# Reading a minibinder interface on an SCP2 domain

An arginine stands out on the helical face of our target, an SCP2 domain-containing protein from Sulfolobaceae. It offers a binder both a charged tip to pair with and a long stem to lean against.

The target sequence: MKFPSLEWAQKLCAEINGINIDEIKSWNWNILFILKNVQNRNMKFKVNIKEGKCLGVEEGENLDADYVIEGEYSVWKSILLGELDLAVALLSGKLKLVNGDKLNLIRHIRAAVNIASIVRGRGITNDLEIL

The starting minibinder, 84 residues long: VDIDEIRRKREIEEIADVLMRYLKEFLEELKRKSPRERERLYEKYVRIMREFVRERGAPDDEEMREILEELEALMKRYLLRASV

Computed backbone of the complex, before any changes:
């Protein structure tokens, strides 16, 4: 399975649903992840979350979302591999909130860090072809 | 659109920006501290953040308190896992 890819993003979505994460049960928004400079192009994935469940993922160019988070592919890869903490990436500006409610992002930053940790512990990085 | 709510959100965002800078400083210093020093560092930054919120006149705002509690819990998480 390639990273980044739609297939990988769908697997992440399924893992979120399988874990039944209490910390995100109040989440009712969509998040656009922008990965810059993946083999000289930008890739964008929109994740739709309602009542703590990932309802689906879209890949595309003209996606609109409640939250838009952008960063270099190398930054996203480091976060996936556990080499860079998600909160540290946001604090350092390596990931940027391009659009969305900043206060609400801050209120949920620990939940996002916990999700990344739990997903990594469940082996979502196993058998990945890193681009 | 409620202009007073917009002004409130903007004021809380400004305070949160400062708190996020304190959080960044905490995480940078945490790397250089022994286990005993890390607990003192945590207590120091909790005190700094709480005092800043009080001085800016927002200690009773519910959203501000939620943000402060979240940042304190996040610092505690890193304190407990500071084997990085």
């Amino acid at each position: 399975m390639k990273f980044p890819s739609l297939e990988w993003a769908q697997k992440l979505c399924a893992e979120i649903n399988g874990i039944n994460i209490d910390e995100i049960k109040s989440w009712n928004w969509n998040i656009l992840f922008i990965l810059k400079n993946v083999q000289n192009r930008n890739m964008k994935f929109k994740v739709n979350i309602k009542e703590g469940k990932c309802l689906g993922v879209e890949e595309g160019e003209n996606l609109d979302a409640d939250y838009v988070i952008e960063g270099e592919y190398s930054v996203w890869k480091s976060i996936l591999l556990g080499e860079l903490d998600l909160a540290v990436a946001l604090l350092s500006g390596k990931l940027k909130l391009v659009n969305g409610d900043k206060l609400n992002l801050i209120r949920h930053i620990r939940a996002a860090v916990n999700i990344a940790s739990i997903v990594r512990g469940r082996g979502i990085t196993n058998d990945l072809e890193i681009l | 659109v409620d202009i007073d709510e917009i002004r409130r959100k903007r004021e809380i965002e400004e305070i949160a920006d400062v708190l996020m800078r304190y959080l960044k400083e905490f995480l940078e210093e945490l790397k250089r501290k022994s286990p005993r020093e890390r607990e003192r560092l945590y207590e120091k930054y909790v005190r700094i953040m709480r005092e800043f919120v009080r001085e800016r006149g927002a200690p009773d705002d519910e959203e501000m308190r939620e943000i402060l509690e979240e940042l304190e819990a996040l610092m505690k998480r890193y304190l407990l896992r500071a084997s990085v």

That arginine is the target's R107. Binder helix 3 runs past it and R110, while helix 1 lies over the target's L91 and L103. Every substitution is in the binder, and every residue numbered 85 or higher belongs to the target.

Each round starts from the parent, the best design so far. All structures and binding verdicts here come from computation, not measurement.

## Round 1: I67E and L74Q

On helix 3, I67 rests against target L103 and R107, and L74 against R110. What happens when both become polar?

Prediction: Computed affinity decreases sharply, and the parent stays. The model cannot place this variant reliably, so its contacts are unknown. Losing nonpolar surface at the heart of the interface is a likely cause, though we cannot divide the blame.

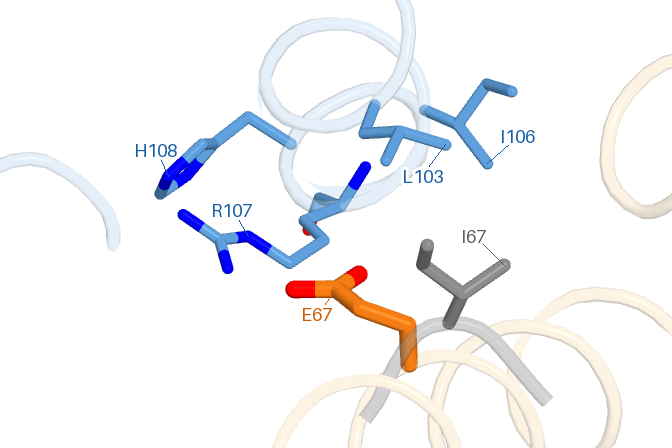
I67E laid onto the parent's pose near target L103, I106 and R107, with the old side chain gray, the new one orange and target residues blue. The close-ups each come from a single predicted structure, whose polar contacts are dashed; a bond that most other predictions lack is treated as absent in the text.

## Round 2: K24V and E70D

K24 on helix 1 only grazes target L91. E70 on helix 3 lies against R107, forms a salt bridge with R110 and hydrogen-bonds to its backbone. How do valine and a shorter acid fare?

Prediction: The pair is predicted to boost binding and becomes the parent. V24 sits against L91 and S92, and D70 pairs with R107. Binder L74 also gains target I109, and Y78 gains V113. Valine plausibly suits a leucine neighbor better than lysine does, but either substitution could be responsible.

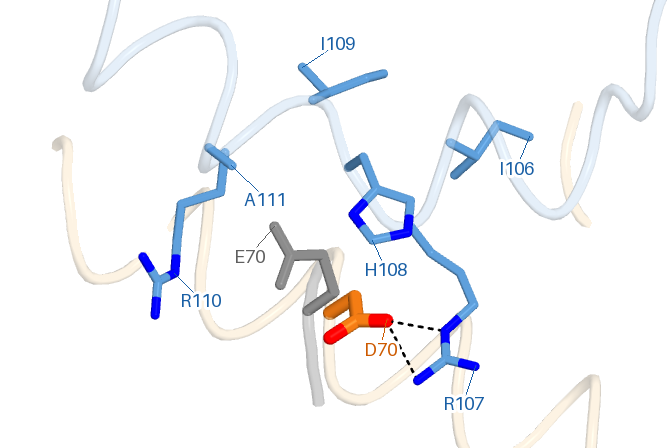
E70D among target I106, R107, I109 and R110.

## Round 3: E66L

E66 on helix 3 leans on target R107 and forms a salt bridge with it. What if leucine replaces it?

Prediction: Modelled affinity is about the same, so we keep the parent. L66 still touches R107, while binder Y78 loses V113. The salt bridge seems dispensable, perhaps because D70 also pairs with that arginine.

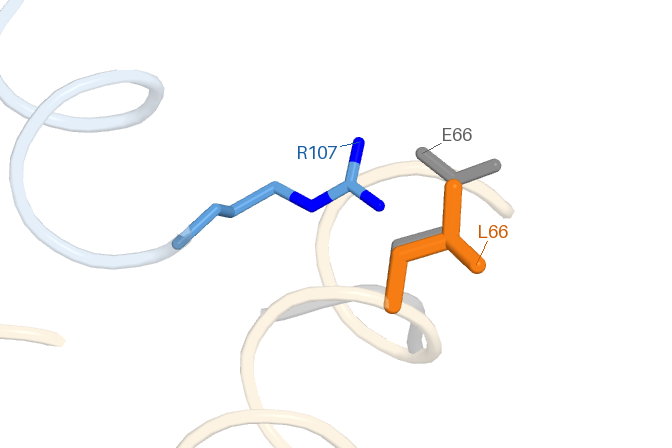
E66L beside target R107.

## Round 4: V1N and R77M

V1, at the binder's tip, has no lasting contact with the target. R77 on helix 3 touches V113 and hydrogen-bonds to N114. What do asparagine and methionine bring?

Prediction: Predicted affinity increases, and both substitutions carry forward. N1 remains unengaged, while M77 gives up the hydrogen bond and lies across R110 and V113. Position 77 is the likelier contributor, since methionine removes a positive charge near R110, but it is not tested alone.

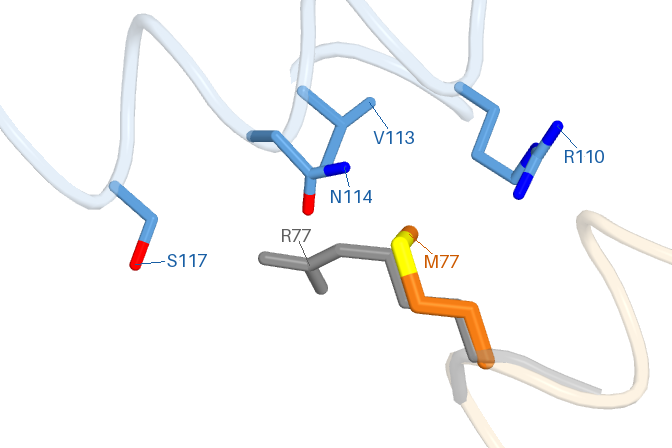
R77M near target R110, V113 and N114.

## Round 5: L23V

L23 on helix 1 contacts target L91. Does it matter if the side chain is one carbon smaller?

Prediction: This variant is more likely to bind, by the model, and is our new parent. V23 still meets L91, and binder E13 loses a contact with K102. These contacts do not explain the gain, though a smaller residue may let the helix settle more comfortably.

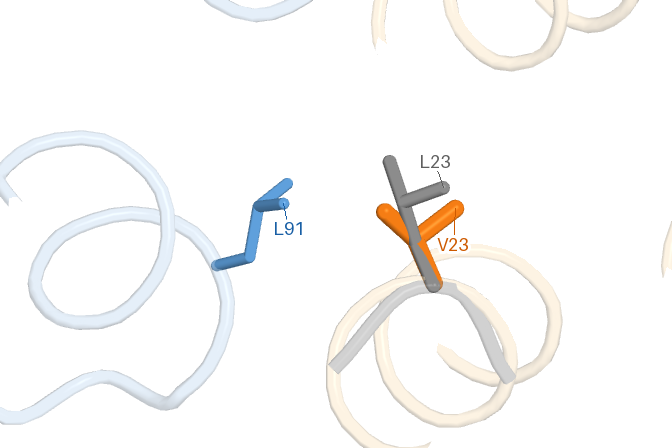
L23V beside target L91.

## Round 6: A16V

A16 on helix 1 scarcely reaches target L103 and I106. What comes of enlarging it to valine?

Prediction: Expected binding holds level, and the parent stands. V16 now meets L103 and binder M20 reaches K102, but E63 loses L103 and I67 loses I106. The gains and losses may cancel.

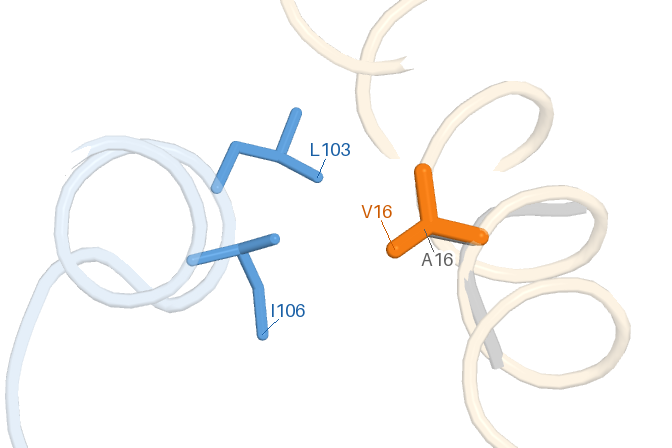
A16V near target L103 and I106.

## Round 7: M20A and R40G

M20 on helix 1 spans target L91 and I106, while R40 on helix 2 has no steady partner on the target. Suppose we cut both back: what follows?

Prediction: Computed affinity hardly moves, and neither substitution is kept. A20 retains L91 but not I106, and binder D70 loses the salt bridge it makes with R110 in the parent. Methionine's reach appears optional.

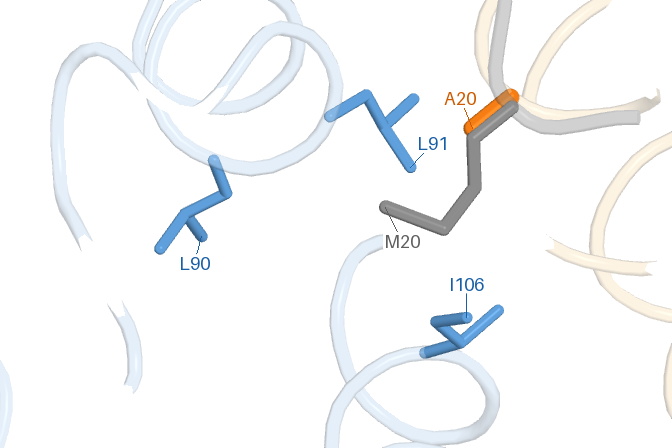
M20A near target L90, L91 and I106.

## Round 8: L27V and A73G

L27 on helix 1 touches target V88, and A73 on helix 3 touches R110. What does removing a carbon from each do?

Prediction: The pair is predicted to destabilize the complex and is dropped. V27 keeps V88, but G73 only brushes R110. Binder D70 loses its bridge to R110, and K9 lets go of D101 and L103. Such scattered losses suggest a shifted pose, which we cannot pin on either substitution.

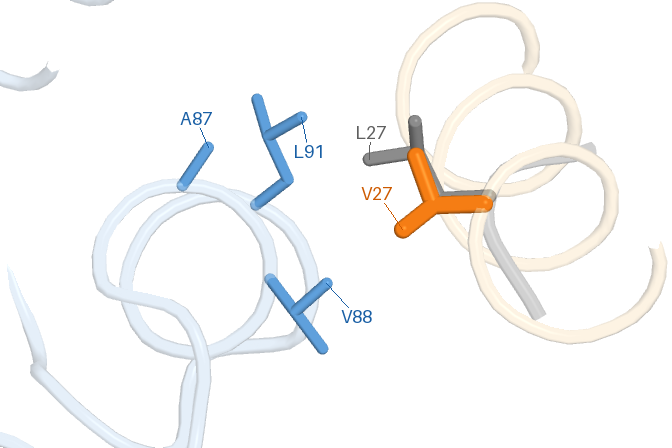
L27V near target A87, V88 and L91.

## Round 9: E66Y and Y78N

E66 pairs with target R107. Farther along helix 3, Y78 hydrogen-bonds to D85 and covers D85, A87 and V113. What if one position gains a ring and the other loses one?

Prediction: Together they are predicted to diminish binding greatly, so the parent remains. Y66 finds no stable contact, and N78 is left skimming D85. Since round 3 tolerates losing the charge at 66, the cause may be lost packing at either position or both.

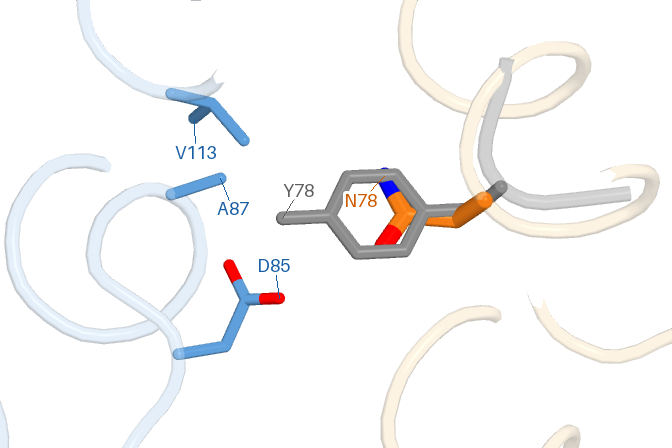
Y78N near target D85, A87 and V113.

## Round 10: L27T and Y78L

L27 sits against target V88, and Y78 against D85, A87 and V113. How do threonine and leucine compare?

Prediction: The model rates binding about as likely as before, and the parent is retained. T27 keeps V88, while L78 only grazes D85 and A87. Binder L74 gains L91, E66 loses its packing against R107, and R81 loses a hydrogen bond to N114. Tyrosine's hydrogen bond seems unnecessary here, possibly because L74 compensates.

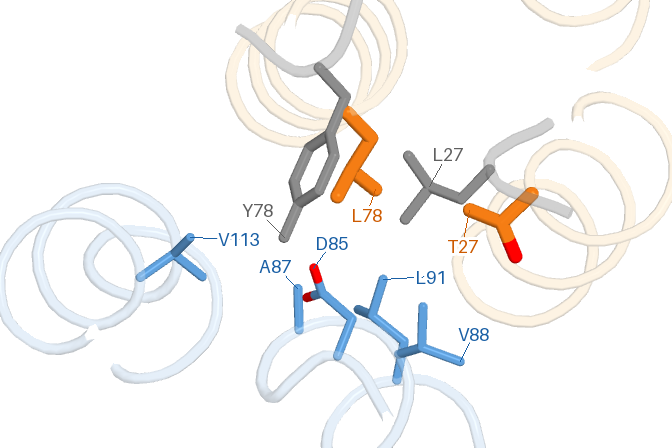
Y78L and L27T with target D85, A87, V88, L91 and V113.

## Round 11: E11K

E11 on helix 1 makes no persistent contact with the target. What does reversing its charge do?

Prediction: Predicted affinity is essentially unchanged, and E11 stays. K11 finds no partner either, which probably explains the indifference.

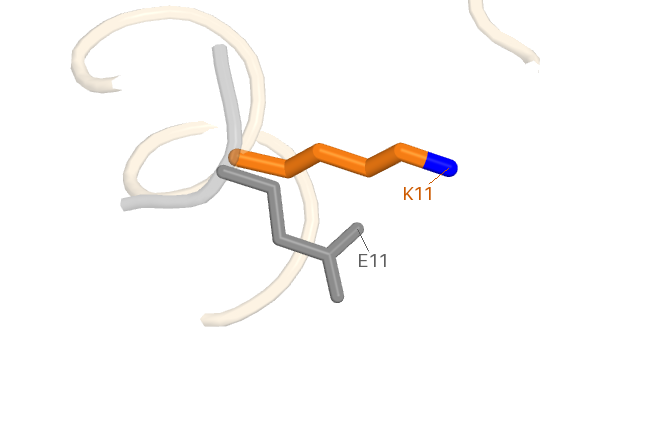
E11K, with no target residue close enough to draw.

## Round 12: L71F

L71 on helix 3 rests on target I106. How does an aromatic ring fare there?

Prediction: The modelled complex is about equally stable, so the parent continues. F71 touches I106, but binder M20 no longer does, and E66 stops leaning on R107. The extra bulk seems to rearrange packing without adding to it.

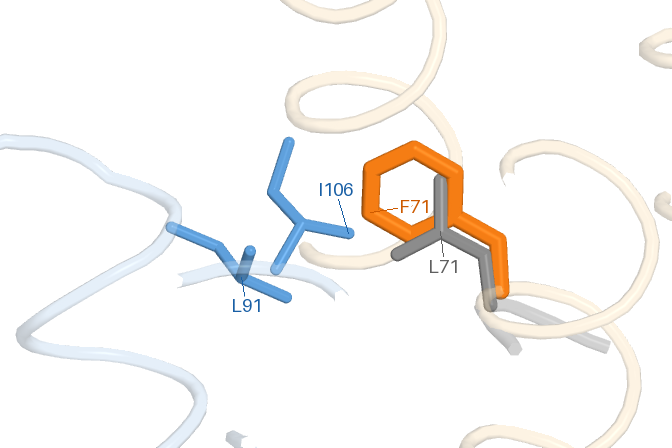
L71F near target L91 and I106.

## Round 13: E63S and D70E

On helix 3, E63 touches target L103, while D70 lies against R107 and bridges to both R107 and R110. What if we shorten the first and lengthen the second?

Prediction: There is no clear change in computed affinity, and neither is adopted. S63 just brushes R107. E70 touches both arginines but pairs only with R110, and binder E66 and I67 lose packing against R107. Either acid appears workable at 70.

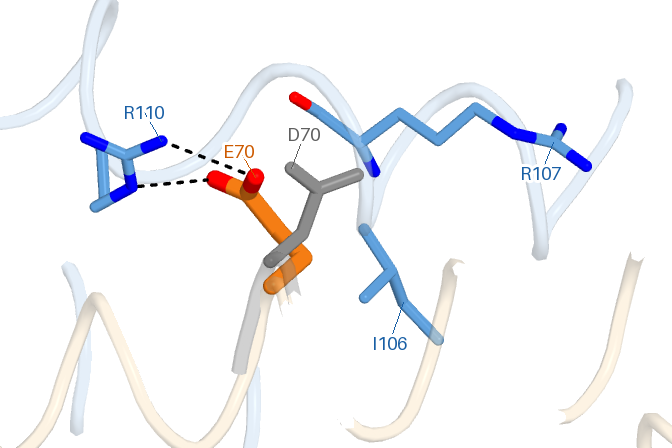
D70E with target I106, R107 and R110.

## Round 14: K9N and M77V

K9 on helix 1 forms a salt bridge with target D101 and touches L103. M77 on helix 3 covers R110 and V113. What comes of shorter side chains at both?

Prediction: By the model, this variant is less likely to bind, and we set it aside. N9 disengages, and V77 keeps only R110. Binder M20 gains K102, but E63 loses L103, I67 loses I106, and D70 loses its bridge to R110. Reach may matter at either position or both.

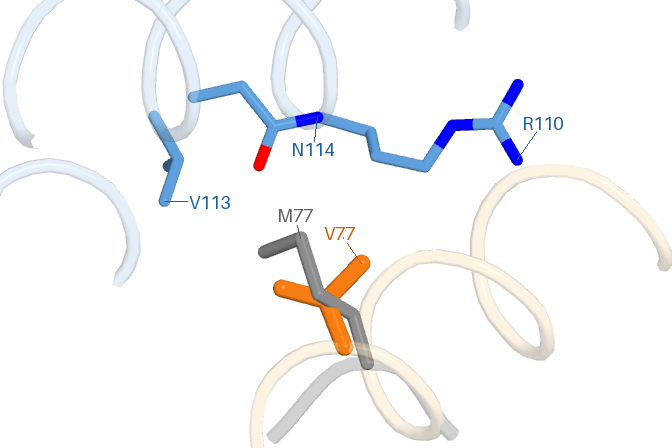
M77V near target R110, V113 and N114.

## Round 15: M20Y and E63R

M20 contacts target L91 and I106, and E63 contacts L103. What do a ring and a reversed charge produce?

Prediction: Expected affinity stays close to the parent's, which we keep. Y20 holds both partners and adds K102, while R63 has no lasting contact. Binder D17 loses its salt bridge with K102, and I67 loses R107. New packing may offset those losses.

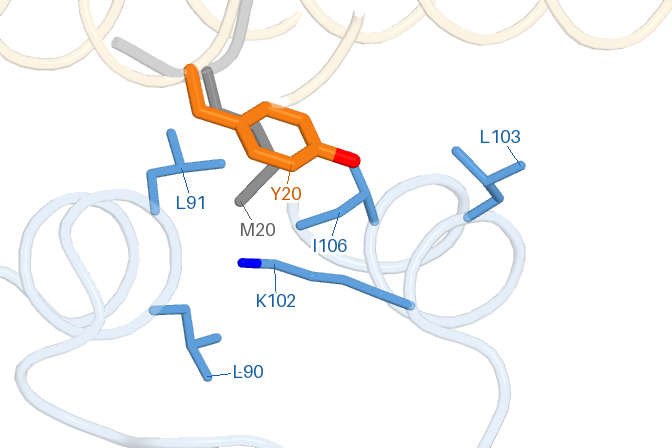
M20Y among target L91, K102, L103 and I106.

## Round 16: D70E and A73G

D70 pairs with target R107 and R110, and A73 touches R110. We have met each substitution with a different companion, so how do they behave together?

Prediction: Binding is predicted to stay much the same, leaving the parent in place. E70 lies against I106 and R107 and bridges to R110, which G73 hardly reaches. Binder E63 now touches and pairs with R107, as E66 and I67 lose packing there. Unlike in round 8, the R110 bridge survives, which may make glycine tolerable.

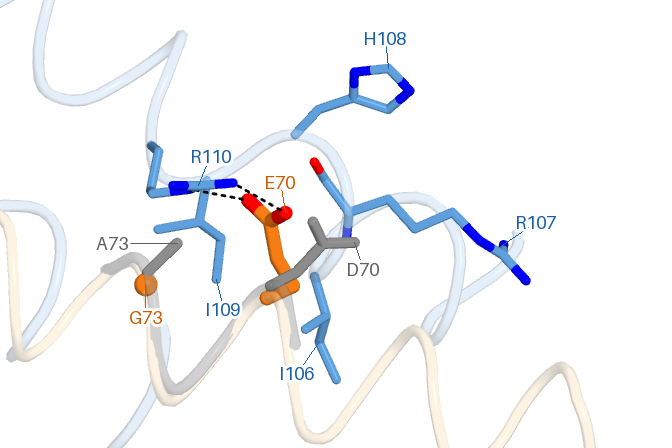
D70E and A73G near target I106, R107 and R110.

## The resulting design

The best design is the parent from round 5, carrying V1N, L23V, K24V, E70D and R77M. Its predicted affinity is far above the starting design's, and its interface is modelled with confidence.

Its sequence: NDIDEIRRKREIEEIADVLMRYVVEFLEELKRKSPRERERLYEKYVRIMREFVRERGAPDDEEMREILEDLEALMKMYLLRASV

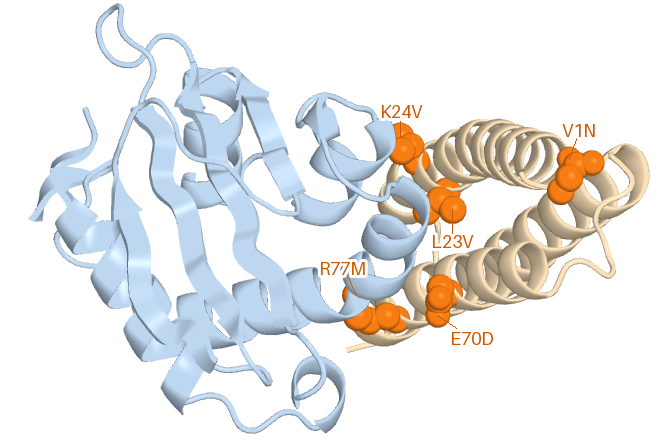
The whole final complex, with the target pale blue, the binder pale orange and the side chains that differ from the start as orange spheres.

## What does this target want?

The predictions favor a nonpolar center. Binder I67, L71 and L74 together cover target L103, I106, I109 and the two arginines. On helix 1, they favor valines at 23 and 24 against L91, although only V23 is tested alone. Position 20 appears to accept very different sizes.

Around that center, the favored design has an acid at 70, either aspartate or glutamate, facing R107 and R110. It also has a long, uncharged side chain at 77 reaching V113, a lysine at 9 pairing with D101, and a sizable, mostly hydrophobic residue at 78. These preferences rest on paired substitutions, so each is tentative.

The predictions argue most strongly against making 67 and 74 polar together, and against combining E66Y with Y78N. They also disfavor K9N with M77V, and L27V with A73G. Extra bulk at 16 or 71 brings no predicted benefit.